# Designing a minibinder against the EIIB domain of GlvB

An arginine projects from a strand of the target, sharing the binding site with a phenylalanine on another strand and a leucine in a loop. The target is the PTS EIIB type-1 domain of GlvB, a phosphotransferase enzyme IIB component from Shigella flexneri.

Target sequence: LDQAAGILQALGGVGNISSINNCATRLRIALHDMSQTLDDEVFKKLGAHGVFRSGDAIQVIIGLHVSQLREQLDSLINSHQSA

Starting 78-residue minibinder: SPEARRRMLRKMKEDMRETYREARAAGMPKEEIIRILRGVVRSMRARDAELALKAIEEIRELDPDVFDRLLRRFKAES

Every structure and binding outcome here is computed rather than measured. At the start, the binder's first helix meets target A24, T25, R26 and F52, and its second runs past target K44, H49 and L64. Each candidate is compared with the parent sequence, the best design so far. Residues belong to the binder unless marked as the target's.

1. Would the D15I candidate outcompete the parent sequence for the target? No, it is predicted to lose. D15, in the first helix, hydrogen-bonds to the side chain and backbone of target T25 and forms a salt bridge with target R26. Isoleucine can do neither, which may explain why the candidate finds no reliable placement.

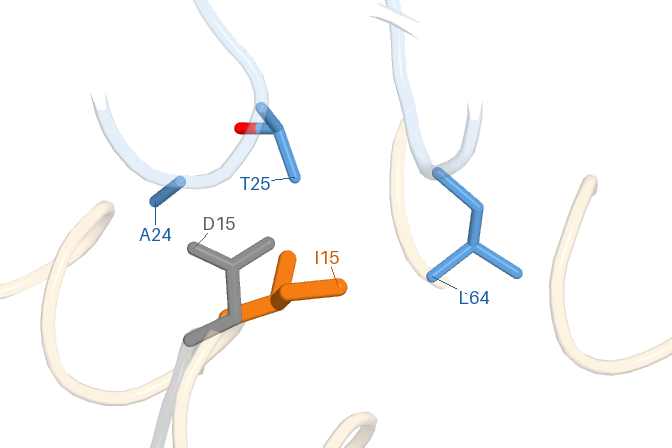
D15I with the old binder overlaid on the new pose, showing the old side chain in gray, the new in orange, and target A24, T25 and L64 in blue. Here and below, any dashes link polar atoms that lie close in one sampled model; the text counts only contacts that most of the models share.

2. Is binding better after M44F, or not? Not better; it is predicted to be about the same. In the second helix, phenylalanine keeps methionine's contact with target L64 and adds target T25. However, D15 and E18 lose their salt bridges to target R26, so gains and losses may cancel.

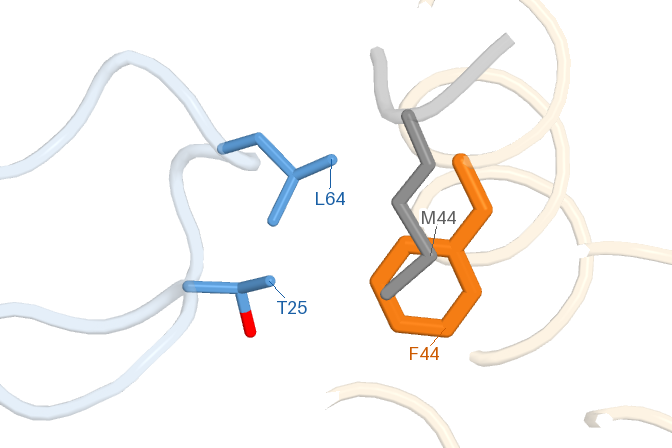
M44F beside target T25 and L64.

3. In which direction does E18D push binding? Nowhere much, by prediction. The shorter acid on the first helix only grazes target R26, giving up a salt bridge. New hydrogen bonds from D15 and R35 to the target backbone may compensate.

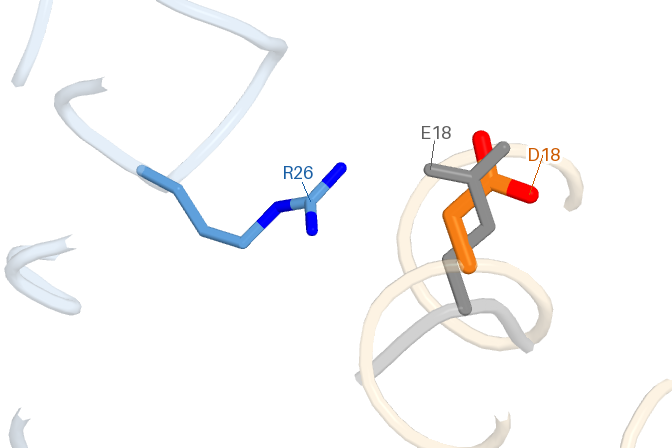
E18D beside target R26.

4. What do D15A, E22I and V40Y do to affinity? They lower it sharply in the prediction, leaving no dependable pose. Two acids that paired with target R26 disappear, and a large ring replaces a valine that skimmed target T25, H49 and I61. Lost polar bonds or crowding could be responsible.

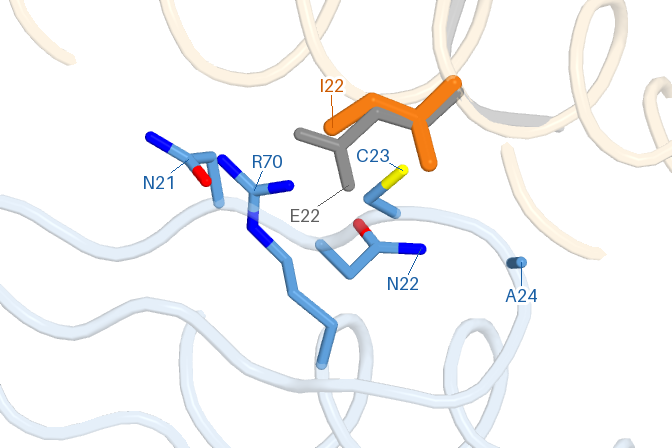
E22I with target N21, N22, C23, A24 and R70, the old binder overlaid on the new pose.

5. Will the target be bound less tightly after E32A? Yes, weaker binding is predicted. Alanine removes the second helix's salt bridge to target K44. That is a plausible cause, although the new pose is too uncertain to interpret.

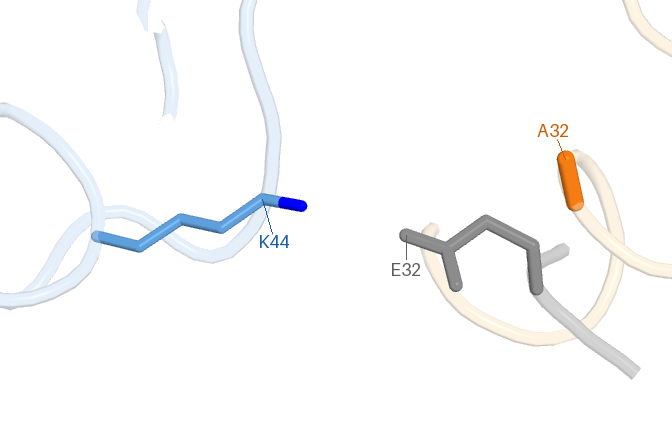
E32A with target K44.

6. Would E22W beat the parent sequence? No, it is expected to lose narrowly. E22, in the first helix, pairs with target R26, hydrogen-bonds to target Q59 and rests against target F52. Tryptophan gives up the charge, and no trustworthy pose shows what it offers in return.

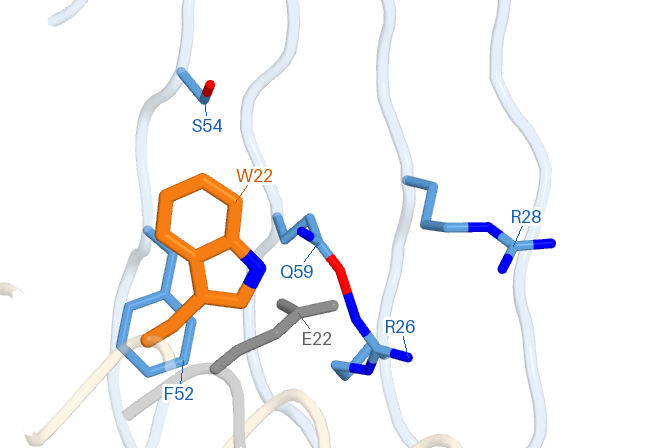
E22W among target R26, R28, F52, S54 and Q59.

7. Is binding better after I34V? Better, yes, as modelled, and this candidate becomes the parent sequence. Neither side chain at this second-helix position makes lasting contact with the target. S43 shifts from target G63 to target H49, but the contacts do not explain the gain.

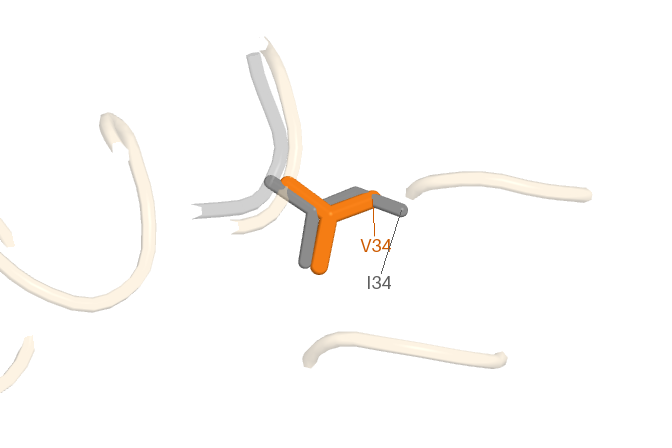
I34V, the old binder overlaid on the new pose, with no target residue near enough to draw.

8. Which way do D15Q and S43M push binding? Steeply downward, by prediction, with no settled pose. Glutamine can hydrogen-bond, but it is neutral and longer than aspartate, perhaps a poor match for target T25 and R26. Methionine also adds bulk where S43 met target H49, so either change could be at fault.

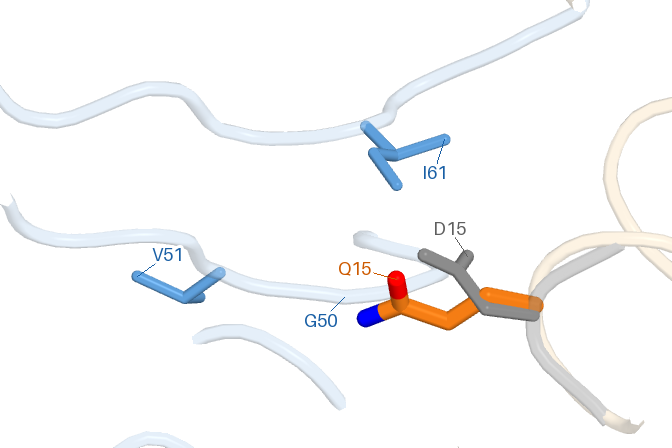
D15Q with target G50, V51 and I61, the old binder overlaid on the new pose.

9. What do T19Y and G39W do to affinity? They greatly lower the computed affinity. T19 in the first helix hydrogen-bonds to target R26, while G39 in the second lies just within reach of target H49 and I61. Large rings may hold the helices off the target, though no reliable pose confirms this.

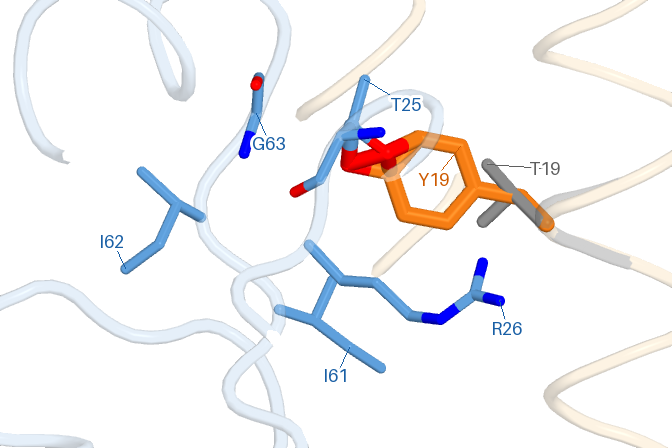
T19Y with target T25, R26, I61, I62 and G63, the old binder overlaid on the new pose.

10. Will the target be held less tightly after M12L, E14K and L51I? No, more tightly, the prediction says, and all three are kept. In the first helix, L12 retains methionine's contact with target L64 and adds target A24, while elsewhere E32 regains its bridge to target K44. Positions 14 and 51 have no steady target partner, but their contribution cannot be separated from that of L12.

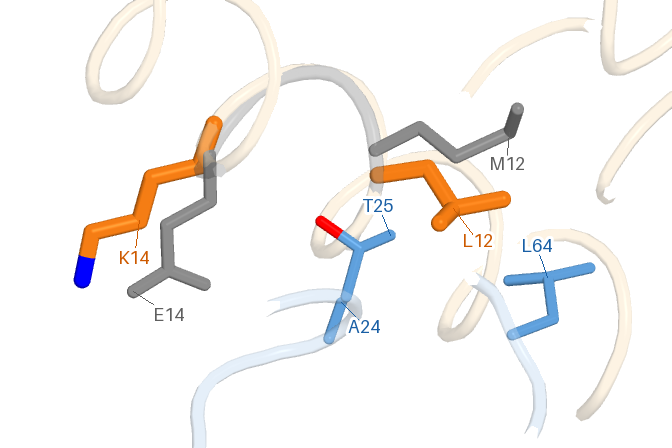
M12L and E14K with target A24, T25 and L64.

11. Would a candidate with E32N and V40L outcompete the parent sequence? Plausibly not; they are modelled as evenly matched. On the second helix, leucine keeps valine's contact with target T25 and reaches target I61, but asparagine loses the bridge to target K44. Salt bridges to target R26 also go, so the added packing may only offset lost charge pairing.

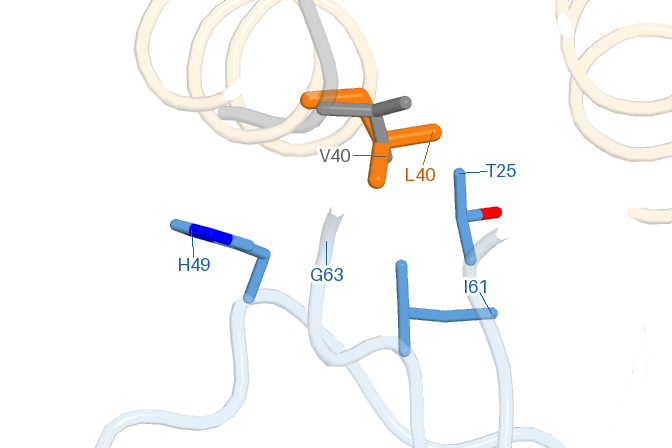
V40L among target T25, H49, I61 and G63.

12. Is binding better after M44I, or not? It is predicted to be better, and the change is kept. Both side chains lie against target L64, so the contacts alone give no reason. Branched, less flexible isoleucine may simply fit that leucine more snugly.

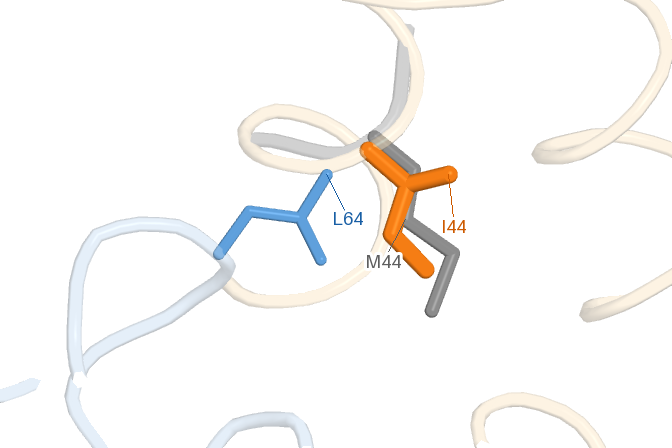
M44I beside target L64.

13. In which direction does R47F move binding? Predicted binding stays put, so R47 remains. Both residues lean on target L64 from the second helix, suggesting that arginine's hydrocarbon stem serves as well as a ring. New bonds from T19 to target R26 and from E22 to target R28 bring no evident benefit.

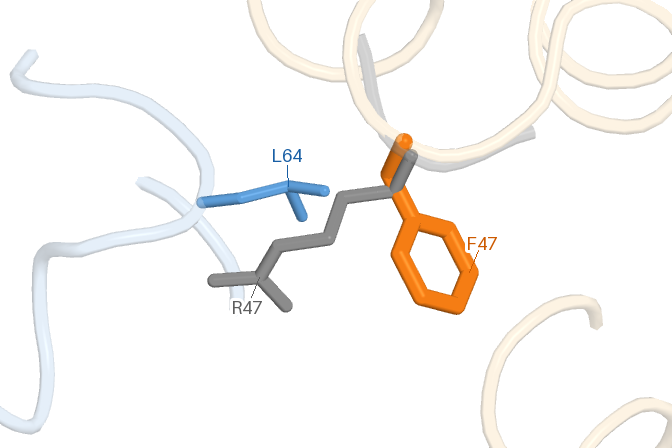
R47F beside target L64.

14. What do R21Q and M28K do to affinity? They raise the predicted affinity, and both carry forward. In the loop between the first two helices, K28 keeps methionine's contact with target F52 while adding a salt bridge to target D40 and a hydrogen bond to the backbone of target V51. Those bonds could explain the gain, although R21Q, which has no steady target contact, may contribute.

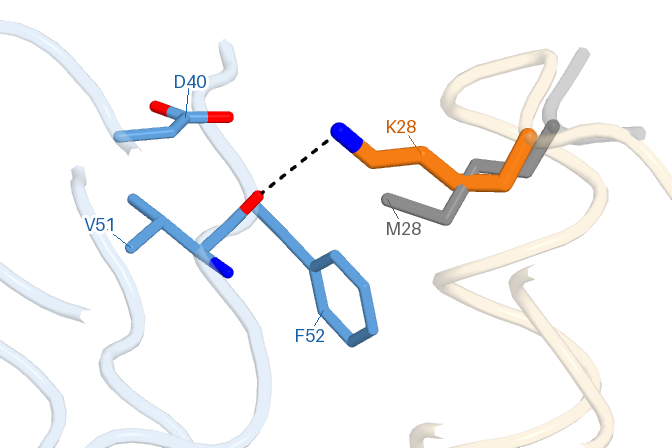
M28K with target D40, V51 and F52.

15. Will the target be bound less tightly after I44Q? Yes, far less tightly in the prediction, and the pose becomes uncertain. A polar amide replaces the hydrocarbon against target L64. Since methionine, phenylalanine and isoleucine are all tolerated here, the position appears to need a nonpolar side chain.

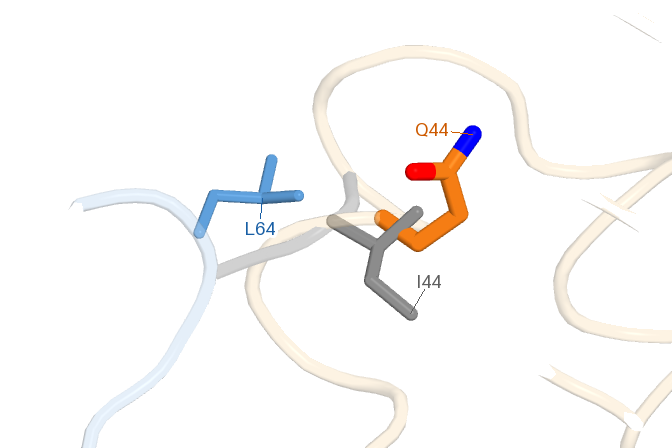
I44Q with target L64.

16. Would E18W with E22M outcompete the parent sequence? Yes, by a slight predicted margin, and both are kept. W18 trades a salt bridge with target R26 for packing across target R26, F52 and Q59, while M22 maintains the contact with target F52. The broader coverage may just outweigh the losses, which include the bridge from K28 to target D40.

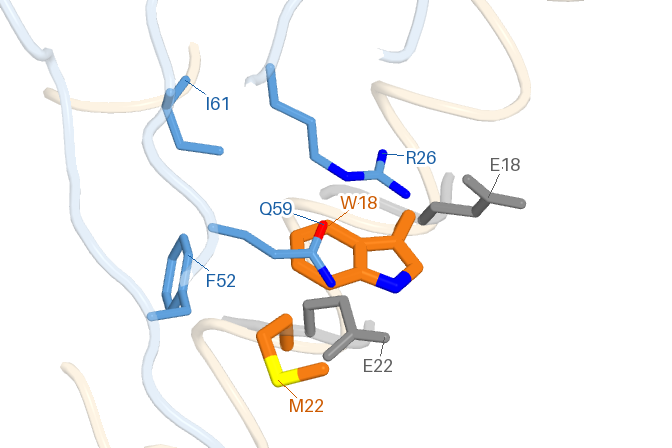
E18W and E22M with target R26, F52, Q59 and I61.

17. Is binding better after K11I, I36Y and R47F? No, it is predicted to be far worse. Position 11 still only brushes target A24, and position 47 still meets target L64. In the second helix, Y36 keeps isoleucine's partners and adds target F52 and a hydrogen bond to the backbone of target V51. Yet D15 loses its hydrogen bonds to the backbone of target A24 and T25. The larger ring may displace the binder, though its effect is not isolated.

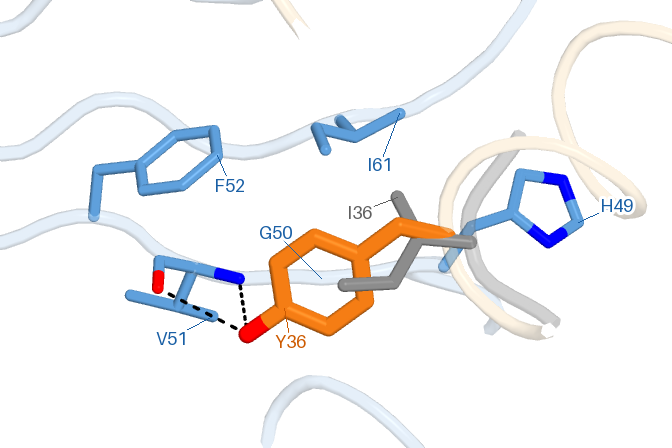
I36Y among target H49, G50, V51, F52 and I61.

The best design overall is candidate 16, which carries M12L, E14K, E18W, R21Q, E22M, M28K, I34V, M44I and L51I. It is predicted to bind far better than the starting design, with a confidently modelled interface.

Final sequence: SPEARRRMLRKLKKDMRWTYQMARAAGKPKEEIVRILRGVVRSIRARDAEIALKAIEEIRELDPDVFDRLLRRFKAES

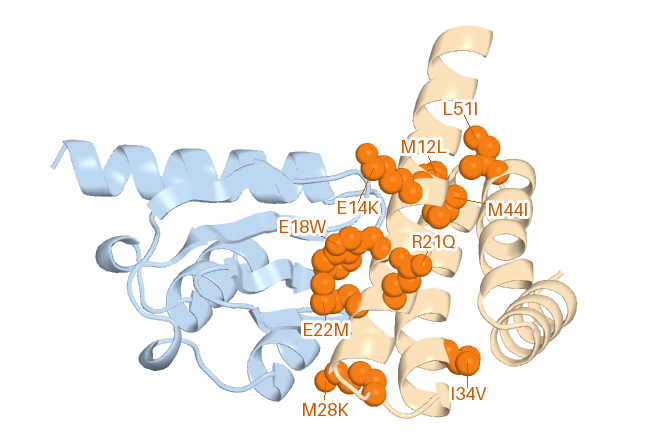
The final complex, with the target in pale blue, the binder in pale orange and side chains that differ from the start as orange spheres.

Against this target, the predictions favor an aspartate at binder position 15, hydrogen-bonded to the target's A24–T25 loop and paired with target R26. Around target L64 they favor nonpolar side chains, with isoleucine at 44 and, on less direct evidence, leucine at 12. W18, M22 and A23 cover target F52, I36 lies against target H49, G50 and I61, and an acid at 32 appears useful opposite target K44.

The predictions argue against replacing D15, putting a polar amide at 44 or trimming E32 to alanine. Large rings at 19, 36, 39 and 40 also look risky, although each appears only alongside other changes.